# Designing an antibody Fv against a zinc finger Ogr/Delta-type protein

Target sequence: MTTPICPKCHIESRLTTGKEIYPHRPDLHSKYYYKCDRCGGYVGCHGTTSNPLGTPADAHLRHARHVIHSIIDPLWKNQTPKKKARGKVYGYLSRKMEIPLSETHVGMFDIERCRQAYRLMKSVSFADIQREFSSDNGASQ

Starting Fv: VH: DVQLKQSGSSLVQPSQSLSVTCTVSGFSLRNDDVHWVRQSPGKGLEWLGVIIGFPVTFYNAAFISRLSITKDNSKSQVFFKMNSLQARDTAIYYCARFTDSPDVRLQQDYWGQGTSVTVSS VL: DIQVTQTPSSLSASLGGKVTITCKTSQDARRRIAWYQHKPGKGPRLLIHYTKNLVPGIPSRFSGSGSGRDYSFSISNLEPEDIATYYCLQVWFTETFGGGTKLEIK

A model of the two together, with the target as the first chain:
């Protein structure tokens, strides 16, 4: 498990809890976070684990990442089966951004990748995504 | 009918701030983006930034330290503020809604009338 | 960031003639290039998006082409109303306008 590096300050972030990050939210006090002590940027962790959701971010970058999730998640969360739909959505995003699928991780996006993802996805429907992959099926075996 | 109407022209002294209000109609600021562009004699058109359908703004890196774009969705208003103006900032400032989709619905740009800003030397 | 170099900076041509303007980008712009017309006293007018797609209502004498880092815009059968400054805009990675081309008709 690798401690995330602050993308702004290029130093290792520090494992902490919601007691420090969100002192006014008792429901979050048992949750783990990674915080950059230079700039104050932070990122949450999966569930109750200390596995980071991405890299530390300031408020602006956190809001940008949240916007991307708000656009992308409804595309697949209302589909059946969800895992296949999610794979198509992230495959489409990877293809359109021209980055590896392994790097298509919103929690690791910088502000420029958030802007690019926003532009590409803001007017896209799940039907558009299916159409893209149907063209591939028609061109393949 | 989509319209973007800007506040009037300004004369600004060096080192002071510019404020421009863009009032939109025919679309919702909750659903669409508003861009800011200026036209100057020395550099032509320059993209300055965008405020998107969420309360998030993306800026041109050259301006990020002195530029603030905010909005009030209920008033259909976008607020542009630029600090520390110099003579080179003399320009016509535009708000705009760009076409950014292959969908027929958004097949053209809509631009404000422009706000002429002169920075006295 | 992607830098955009637009050439020429100015251009003089005859009515009924043809002109071509080029934009070179510092990185592959993936055909995300738009072309704008700007006349004094009016806001910029989008002519072409995605390298070659005419906006509805724009005459077919306007055209665009290109890929990678090299893009071109042409006006054929020049008319007096075409006197303007023309700009390319790359939108692959943020937004960057070219320096513009001032068209005069002699």
């Amino acid at each position: 498990m690798t401690t995330p590096i602050c993308p702004k300050c290029h130093i290792e972030s520090r494992l902490t809890t919601g007691k420090e990050i969100y002192p006014h939210r008792p429901d979050l006090h048992s949750k783990y976070y990674y915080k950059c002590d230079r700039c104050g940027g932070y990122v949450g962790c999966h569930g109750t684990t200390s596995n980071p959701l991405g890299t530390p971010a300031d408020a602006h970058l956190r809001h940008a990442r949240h916007v991307i999730h708000s656009i992308i998640d409804p595309l697949w969360k209302n589909q059946t089966p969800k895992k296949k739909a999610r794979g198509k959505v992230y495959g489409y995003l990877s293809r359109k951004m021209e980055i590896p699928l392994s790097e298509t991780h919103v929690g690791m996006f910088d502000i420029e990748r958030c802007r690019q993802a926003y532009r590409l996805m803001k007017s896209v429907s799940f039907a558009d995504i299916q159409r893209e992959f149907s063209s591939d099926n028609g061109a393949s075996q | 009918d989509v319209q973007l109407k800007q506040s009037g022209s300004s004369l600004v002294q060096p080192s002071q701030s510019l404020s421009v209000t863009c009032t939109v109609s025919g679309f919702s600021l909750r659903n669409d983006d508003v861009h800011w562009v200026r036209q100057s004699p020395g550099k032509g058109l320059e993209w300055l930034g965008v405020i998107i359908g969420f309360p998030v703004t993306f800026y041109n890196a050259a301006f990020i330290s002195r530029l603030s774009i905010t909005k009030d969705n209920s008033k259909s208003q976008v607020f542009f503020k630029m600090n520390s103006l110099q003579a080179r900032d003399t320009a016509i400032y535009y708000c705009a809604r760009f076409t950014d989709s292959p969908d027929v619905r958004l097949q053209q740009d809509y631009w404000g009338q422009g706000t002429s800003v002169t920075v006295s030397s | 960031d992607i830098q955009v170099t637009q050439t020429p900076s100015s251009l003089s041509a005859s009515l009924g003639g043809k002109v071509t303007i080029t934009c070179k980008t510092s990185q592959d712009a993936r055909r995300r290039i738009a072309w704008y017309q700007h006349k004094p006293g009016k806001g910029p007018r989008l002519l072409i998006h995605y390298t070659k797609n005419l906006v509805p209502g724009i005459p077919s004498r306007f055209s665009g082409s290109g890929s990678g880092r090299d893009y071109s815009f042409s006006i054929s059968n020049l008319e007096p109303e075409d006197i303007a400054t023309y700009y390319c805009l790359q939108v692959w990675f943020t937004e960057t306008f070219g320096g513009g081309t001032k068209l005069e008709i002699k």

The target is a zinc finger Ogr/Delta-type domain-containing protein, possibly just one domain of it. The site is mostly helical, taking in H60, H63, A64, V67, S70 and I71 along one stretch, K96 and M97 beside the loop residue E98, and I111, E112, C114, R115, Q116, Y118, R119 and K122 further on.

Binder residues carry the prefix H: (heavy chain) or L: (light chain) and are numbered sequentially along each chain. Unprefixed residues belong to the target, so H60 is a target histidine. All structures and binding effects here are computed predictions, not measurements.

## Variant 1

Problem: In what direction, if any, would I to M at position H:52 move predicted binding?

Solution: Sharply downward, so the starting design remains the best design so far. H:I52, in CDR-H2, packs against Y118, whereas methionine lies against R115 and the pose shifts. H:D33 loses its hydrogen bond to Y118 and salt bridge to K122, and H:F54 leaves I71 for A64. New links from H:N31 to Y118 and H:D32 to K122 do not make up for this. Compact, branched isoleucine may seat Y118 better than flexible methionine does.

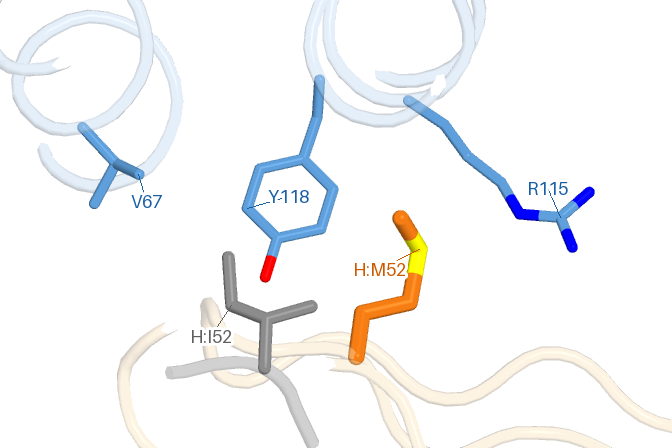
I to M at H:52 near V67, R115 and Y118, with the old side chain gray, the new one orange and target residues blue. Each close-up shows one of several predicted models, with close polar atoms joined by dashes; the discussion ignores those that don't recur across predictions.

## Variant 2

Problem: Can I order D to N at position H:33 with D to R at position H:100 without worrying about losing binding?

Solution: No, predicted binding drops steeply, and the model cannot place the variant reliably. H:D33 in CDR-H1 and H:D100 in CDR-H3 both form salt bridges with K122, and H:D33 also touches and hydrogen-bonds to Y118. Asparagine removes one negative charge and arginine reverses the other. That plausibly suits a lysine poorly, though the two effects cannot be separated.

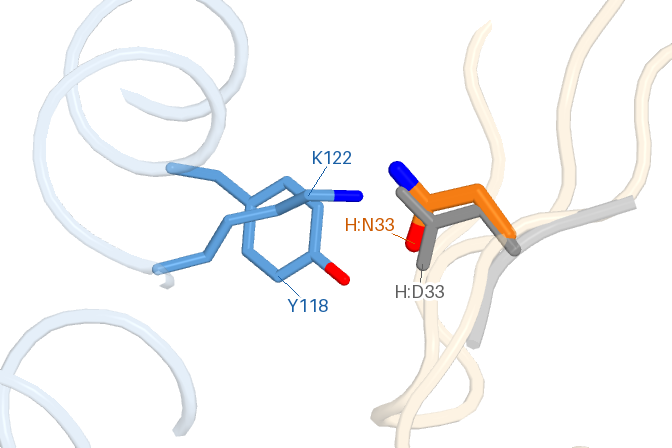
D to N at H:33 near Y118 and K122, with the variant laid onto the earlier design's pose.

## Variant 3

Problem: Would you keep or drop the variant with D to W at position H:33 and F to Q at position L:93?

Solution: Drop it; predicted binding suffers badly, and no dependable pose emerges. Tryptophan puts a bulky, neutral ring where aspartate paired with K122. In CDR-L3, glutamine replaces the ring that rested on E112. Either swap could be responsible.

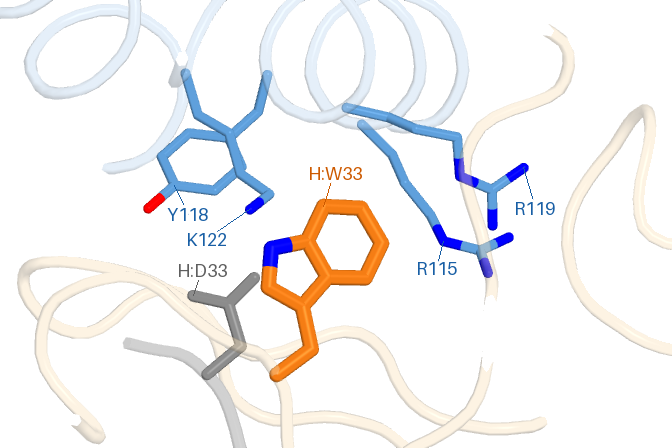
D to W at H:33, shown with R115, Y118, R119 and K122.

## Variant 4

Problem: Does the variant with D to T at position H:33 and D to G at position H:100 retain less affinity than the best design so far?

Solution: Yes, it is predicted to retain far less, and its placement is uncertain. Neither new residue is bulky, yet both salt bridges to K122 become impossible. This points to lost charge as a likely cause, although glycine may also loosen CDR-H3.

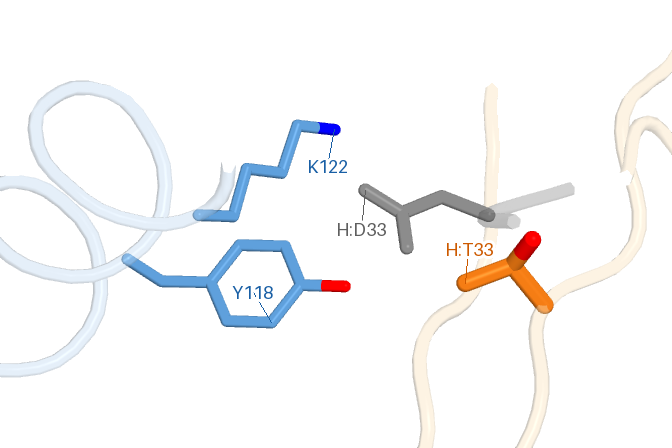
D to T at H:33, shown with Y118 and K122.

## Variant 5

Problem: In what direction, if any, would H to L at position H:35 with F to W at position L:93 move predicted binding?

Solution: No clear direction; it stays about put, and neither swap is carried forward. H:H35 only grazes R115, and leucine makes no lasting target contact. Tryptophan merely brushes E112, where L:F93 packed against it. Neither original contact appears essential, unless the swaps offset each other.

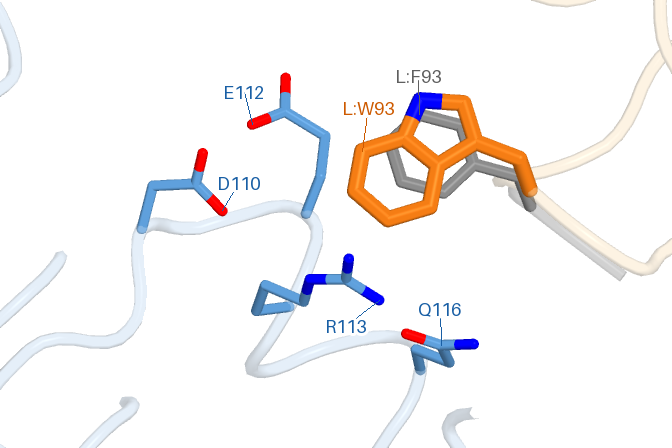
F to W at L:93, shown with D110, E112, R113 and Q116.

## Variant 6

Problem: Can I order W to T at position L:92 without worrying about losing binding?

Solution: No, binding is expected to fall a long way. L:W92, in CDR-L3, lies against M97 and E98, and small threonine gives up that packing. Hydrogen bonds appear from the backbones of L:T92 and L:F93 to R119, and from L:R30 to the M97 backbone, but L:D28 comes close to the like-charged E98. The added bonds seem a poor substitute for the broad ring.

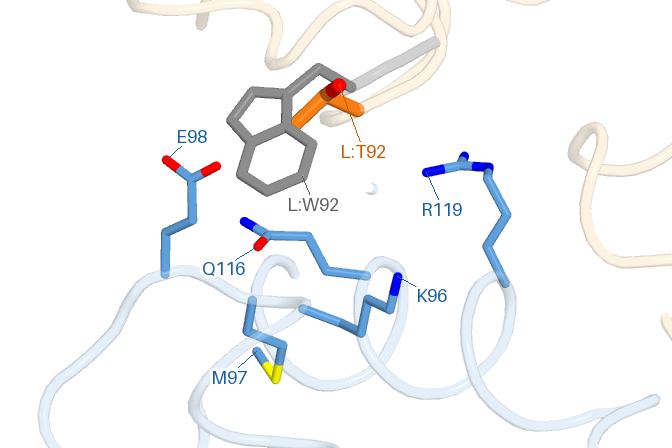
W to T at L:92, shown with K96, M97, E98, Q116 and R119.

## Variant 7

Problem: Would you keep or drop the variant with E to G at position L:95?

Solution: Drop it; predicted binding is much weaker, with no trustworthy pose. L:E95, in CDR-L3, forms salt bridges with R115 and R119, and glycine offers these arginines nothing. As a lone swap, this is good evidence that the glutamate matters, probably through its charge, though added loop flexibility may contribute.

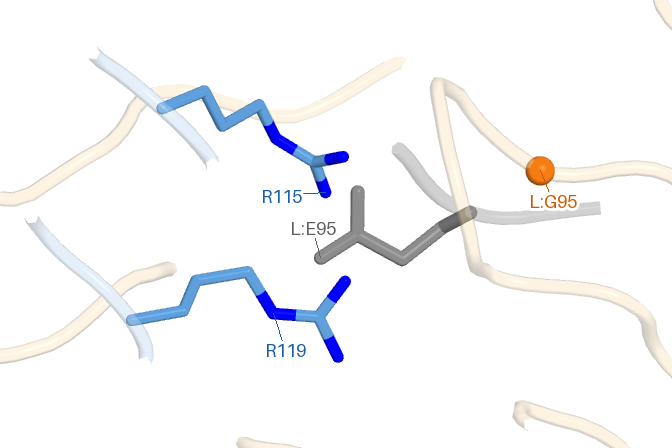
E to G at L:95, shown with R115 and R119.

## Variant 8

Problem: Does the variant with F to I at position H:54 and F to D at position L:93 retain less affinity than the best design so far?

Solution: Yes, far less by prediction, and the model settles on no clear arrangement. H:F54, in CDR-H2, covers V67, S70 and I71, a largely nonpolar patch that isoleucine may be too small to span. Aspartate at L:93 could be repelled by E112. The loss cannot be assigned to either alone.

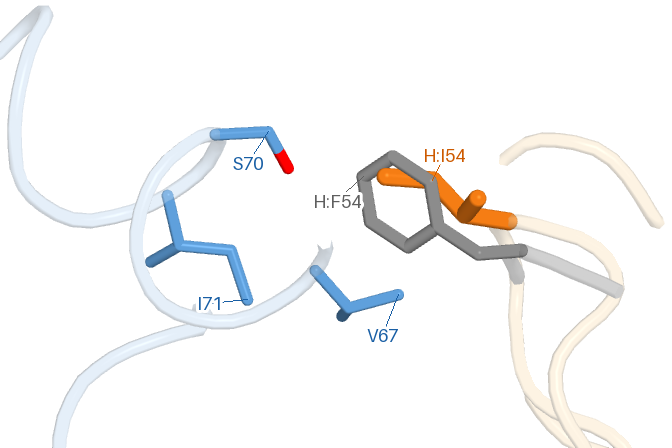
F to I at H:54, shown with V67, S70 and I71.

## Variant 9

Problem: In what direction, if any, would V to L at position H:50 with R to Y at position L:30 move predicted binding?

Solution: Steeply downward, leaving the pose in doubt. L:R30, in CDR-L1, lies against E98 and forms a salt bridge that neutral tyrosine cannot make. H:V50, in CDR-H2, touches R115, where the larger leucine might crowd. Both explanations remain open.

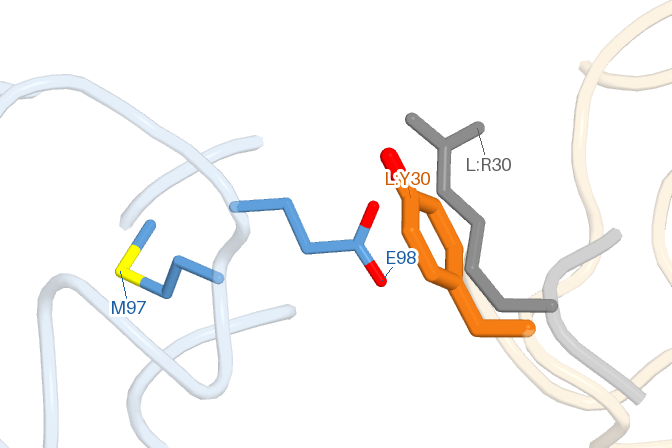
R to Y at L:30 near M97 and E98, with the variant laid onto the earlier design's pose.

## Variant 10

Problem: Can I order V to I at position H:50 with F to I at position H:58 without worrying about losing binding?

Solution: No, a large drop is predicted, and the variant has no reliable placement. H:F58, in CDR-H2, sits against A64, I111, C114 and R115, bridging two helical stretches. Isoleucine is hydrophobic too but lacks the ring's reach. The extra carbon at H:50, beside R115, may also play a part.

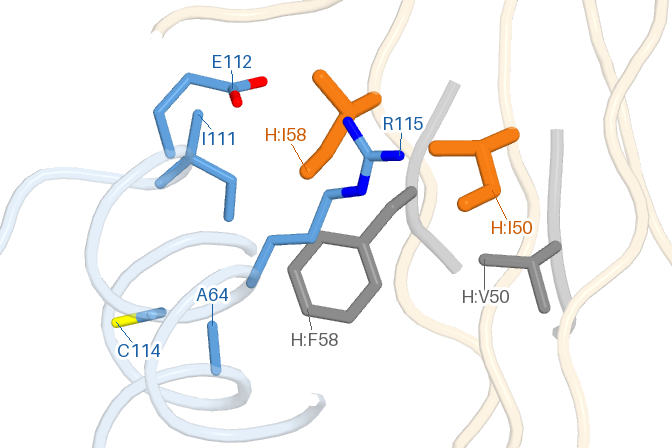
F to I at H:58 and V to I at H:50, shown with A64, I111, E112, C114 and R115.

## Variant 11

Problem: Would you keep or drop the variant with F to V at position H:58?

Solution: Drop it; modelled binding suffers heavily, and no convincing pose is found. Here H:V50 is untouched, so shrinking H:F58 is enough by itself. The space among A64, I111, C114 and R115 apparently needs more than a small branched side chain, which also fits variant 10.

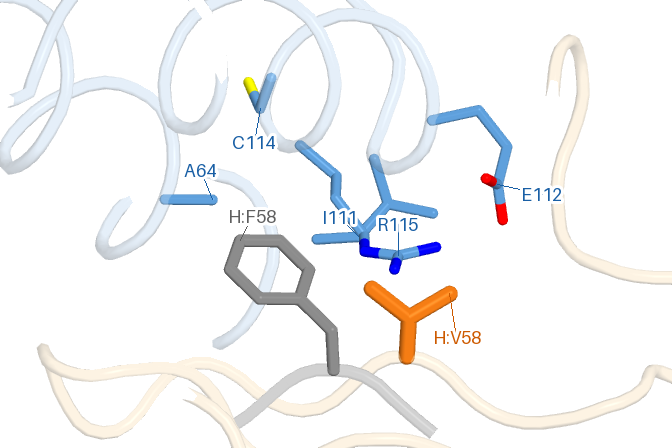
F to V at H:58, shown with A64, I111, E112, C114 and R115.

## Variant 12

Problem: Does the variant with D to E at position H:100 and W to D at position L:92 retain less affinity than the best design so far?

Solution: Yes, it is expected to retain much less, and its pose is unresolved. Glutamate keeps the charge that faced K122 but lengthens the side chain. Aspartate removes the ring from M97 and puts an acid near E98. Given variant 6, losing tryptophan could explain the result, so glutamate at H:100 cannot be judged.

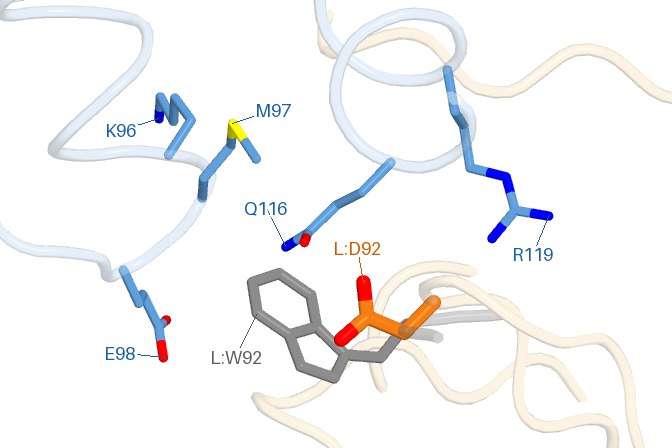
W to D at L:92, shown with K96, M97, E98, Q116 and R119.

## Variant 13

Problem: In what direction, if any, would T to A at position H:57 with V to Y at position L:91 move predicted binding?

Solution: Upward; this becomes the best design so far, and both swaps are carried forward. H:57 in CDR-H2 bonds to H60, and L:91 in CDR-L3 to R119, through backbone atoms, and both hydrogen bonds survive. Elsewhere, the H:G53 backbone gains a hydrogen bond to Y118, and H:D100 gains packing and a salt bridge with R119. The loops may settle more favorably, but the swapped residues' own contacts do not explain the gain, and neither can take sole credit.

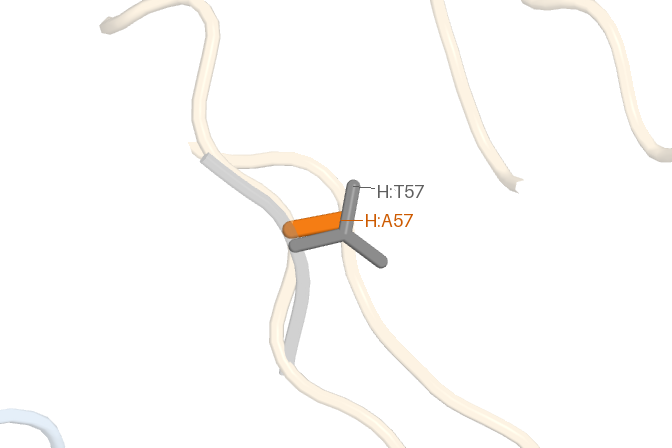
T to A at H:57, with no target residue close enough to be drawn.

## Variant 14

Problem: Can I order V to F at position H:56 without worrying about losing binding?

Solution: Yes, binding is predicted to improve, making this the best design so far. In variant 13, H:V56 of CDR-H2 touches H63 and V67. Phenylalanine keeps these and extends to H60 and A64, probably covering the helix face more fully. H:F58 gives up A64, while H:Y59 comes to rest on H60 and L:T94 gains a hydrogen bond to E112.

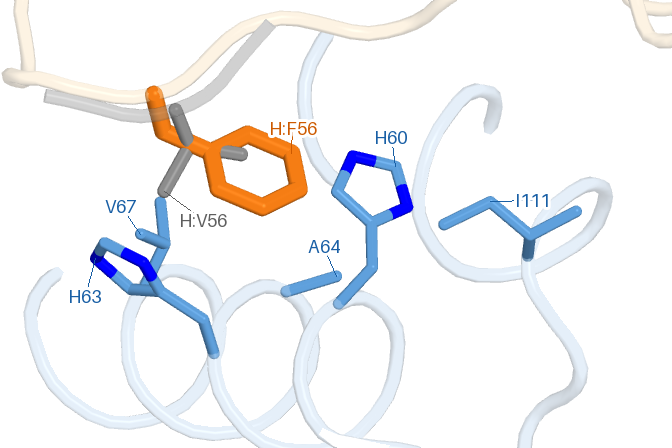
V to F at H:56, shown with H60, H63, A64, V67 and I111.

## Variant 15

Problem: Would you keep or drop the variant with Y to F at position H:59?

Solution: Either way; predicted binding hardly shifts, and H:Y59 stays. Both rings pack against H60 from this CDR-H2 position, suggesting that the tyrosine hydroxyl adds little.

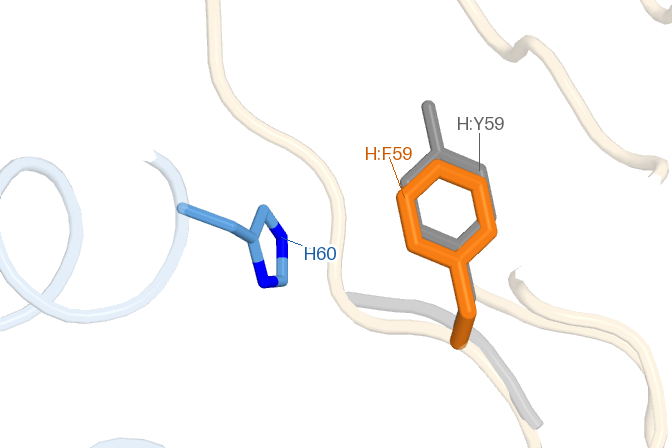
Y to F at H:59, shown with H60.

## The resulting design

The best design overall is variant 14, which carries T to A at H:57, V to Y at L:91 and V to F at H:56. It is predicted to bind far better than the start, with a confidently modelled interface.

Final Fv: VH: DVQLKQSGSSLVQPSQSLSVTCTVSGFSLRNDDVHWVRQSPGKGLEWLGVIIGFPFAFYNAAFISRLSITKDNSKSQVFFKMNSLQARDTAIYYCARFTDSPDVRLQQDYWGQGTSVTVSS VL: DIQVTQTPSSLSASLGGKVTITCKTSQDARRRIAWYQHKPGKGPRLLIHYTKNLVPGIPSRFSGSGSGRDYSFSISNLEPEDIATYYCLQYWFTETFGGGTKLEIK

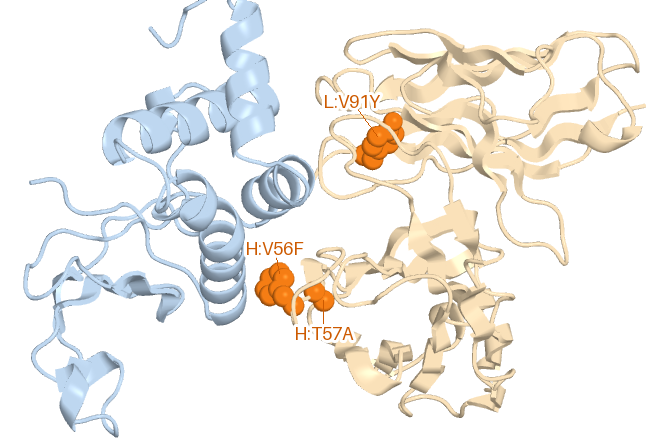
The final complex, with the target pale blue, the binder pale orange and side chains that differ from the start as orange spheres.

## What this target wants

The predictions favor large aromatic side chains on the helical surface: H:F56 over H60, H63, A64 and V67, and H:F58 against I111, C114, R115 and Y118. They also favor L:W92 on M97 and E98, and H:I52 against Y118. H:F54 covers V67, S70, I71 and Y118, though it is never changed alone.

They favor complementary charges too, most clearly L:E95 facing R115 and R119. H:D33 at K122 and L:R30 at E98 fit this pattern, but their evidence comes from paired swaps. So does that for H:D100, whose salt bridges are not among the final model's contacts.

H:A57 and L:Y91 bond through their backbones and are favored as a pair. H:59 accepts either Y or F, and L:93 tolerates W, at least alongside leucine at H:35.

The predictions argue against shrinking H:F58 or L:W92, putting methionine at H:52, and removing the acids that face R115, R119 and K122.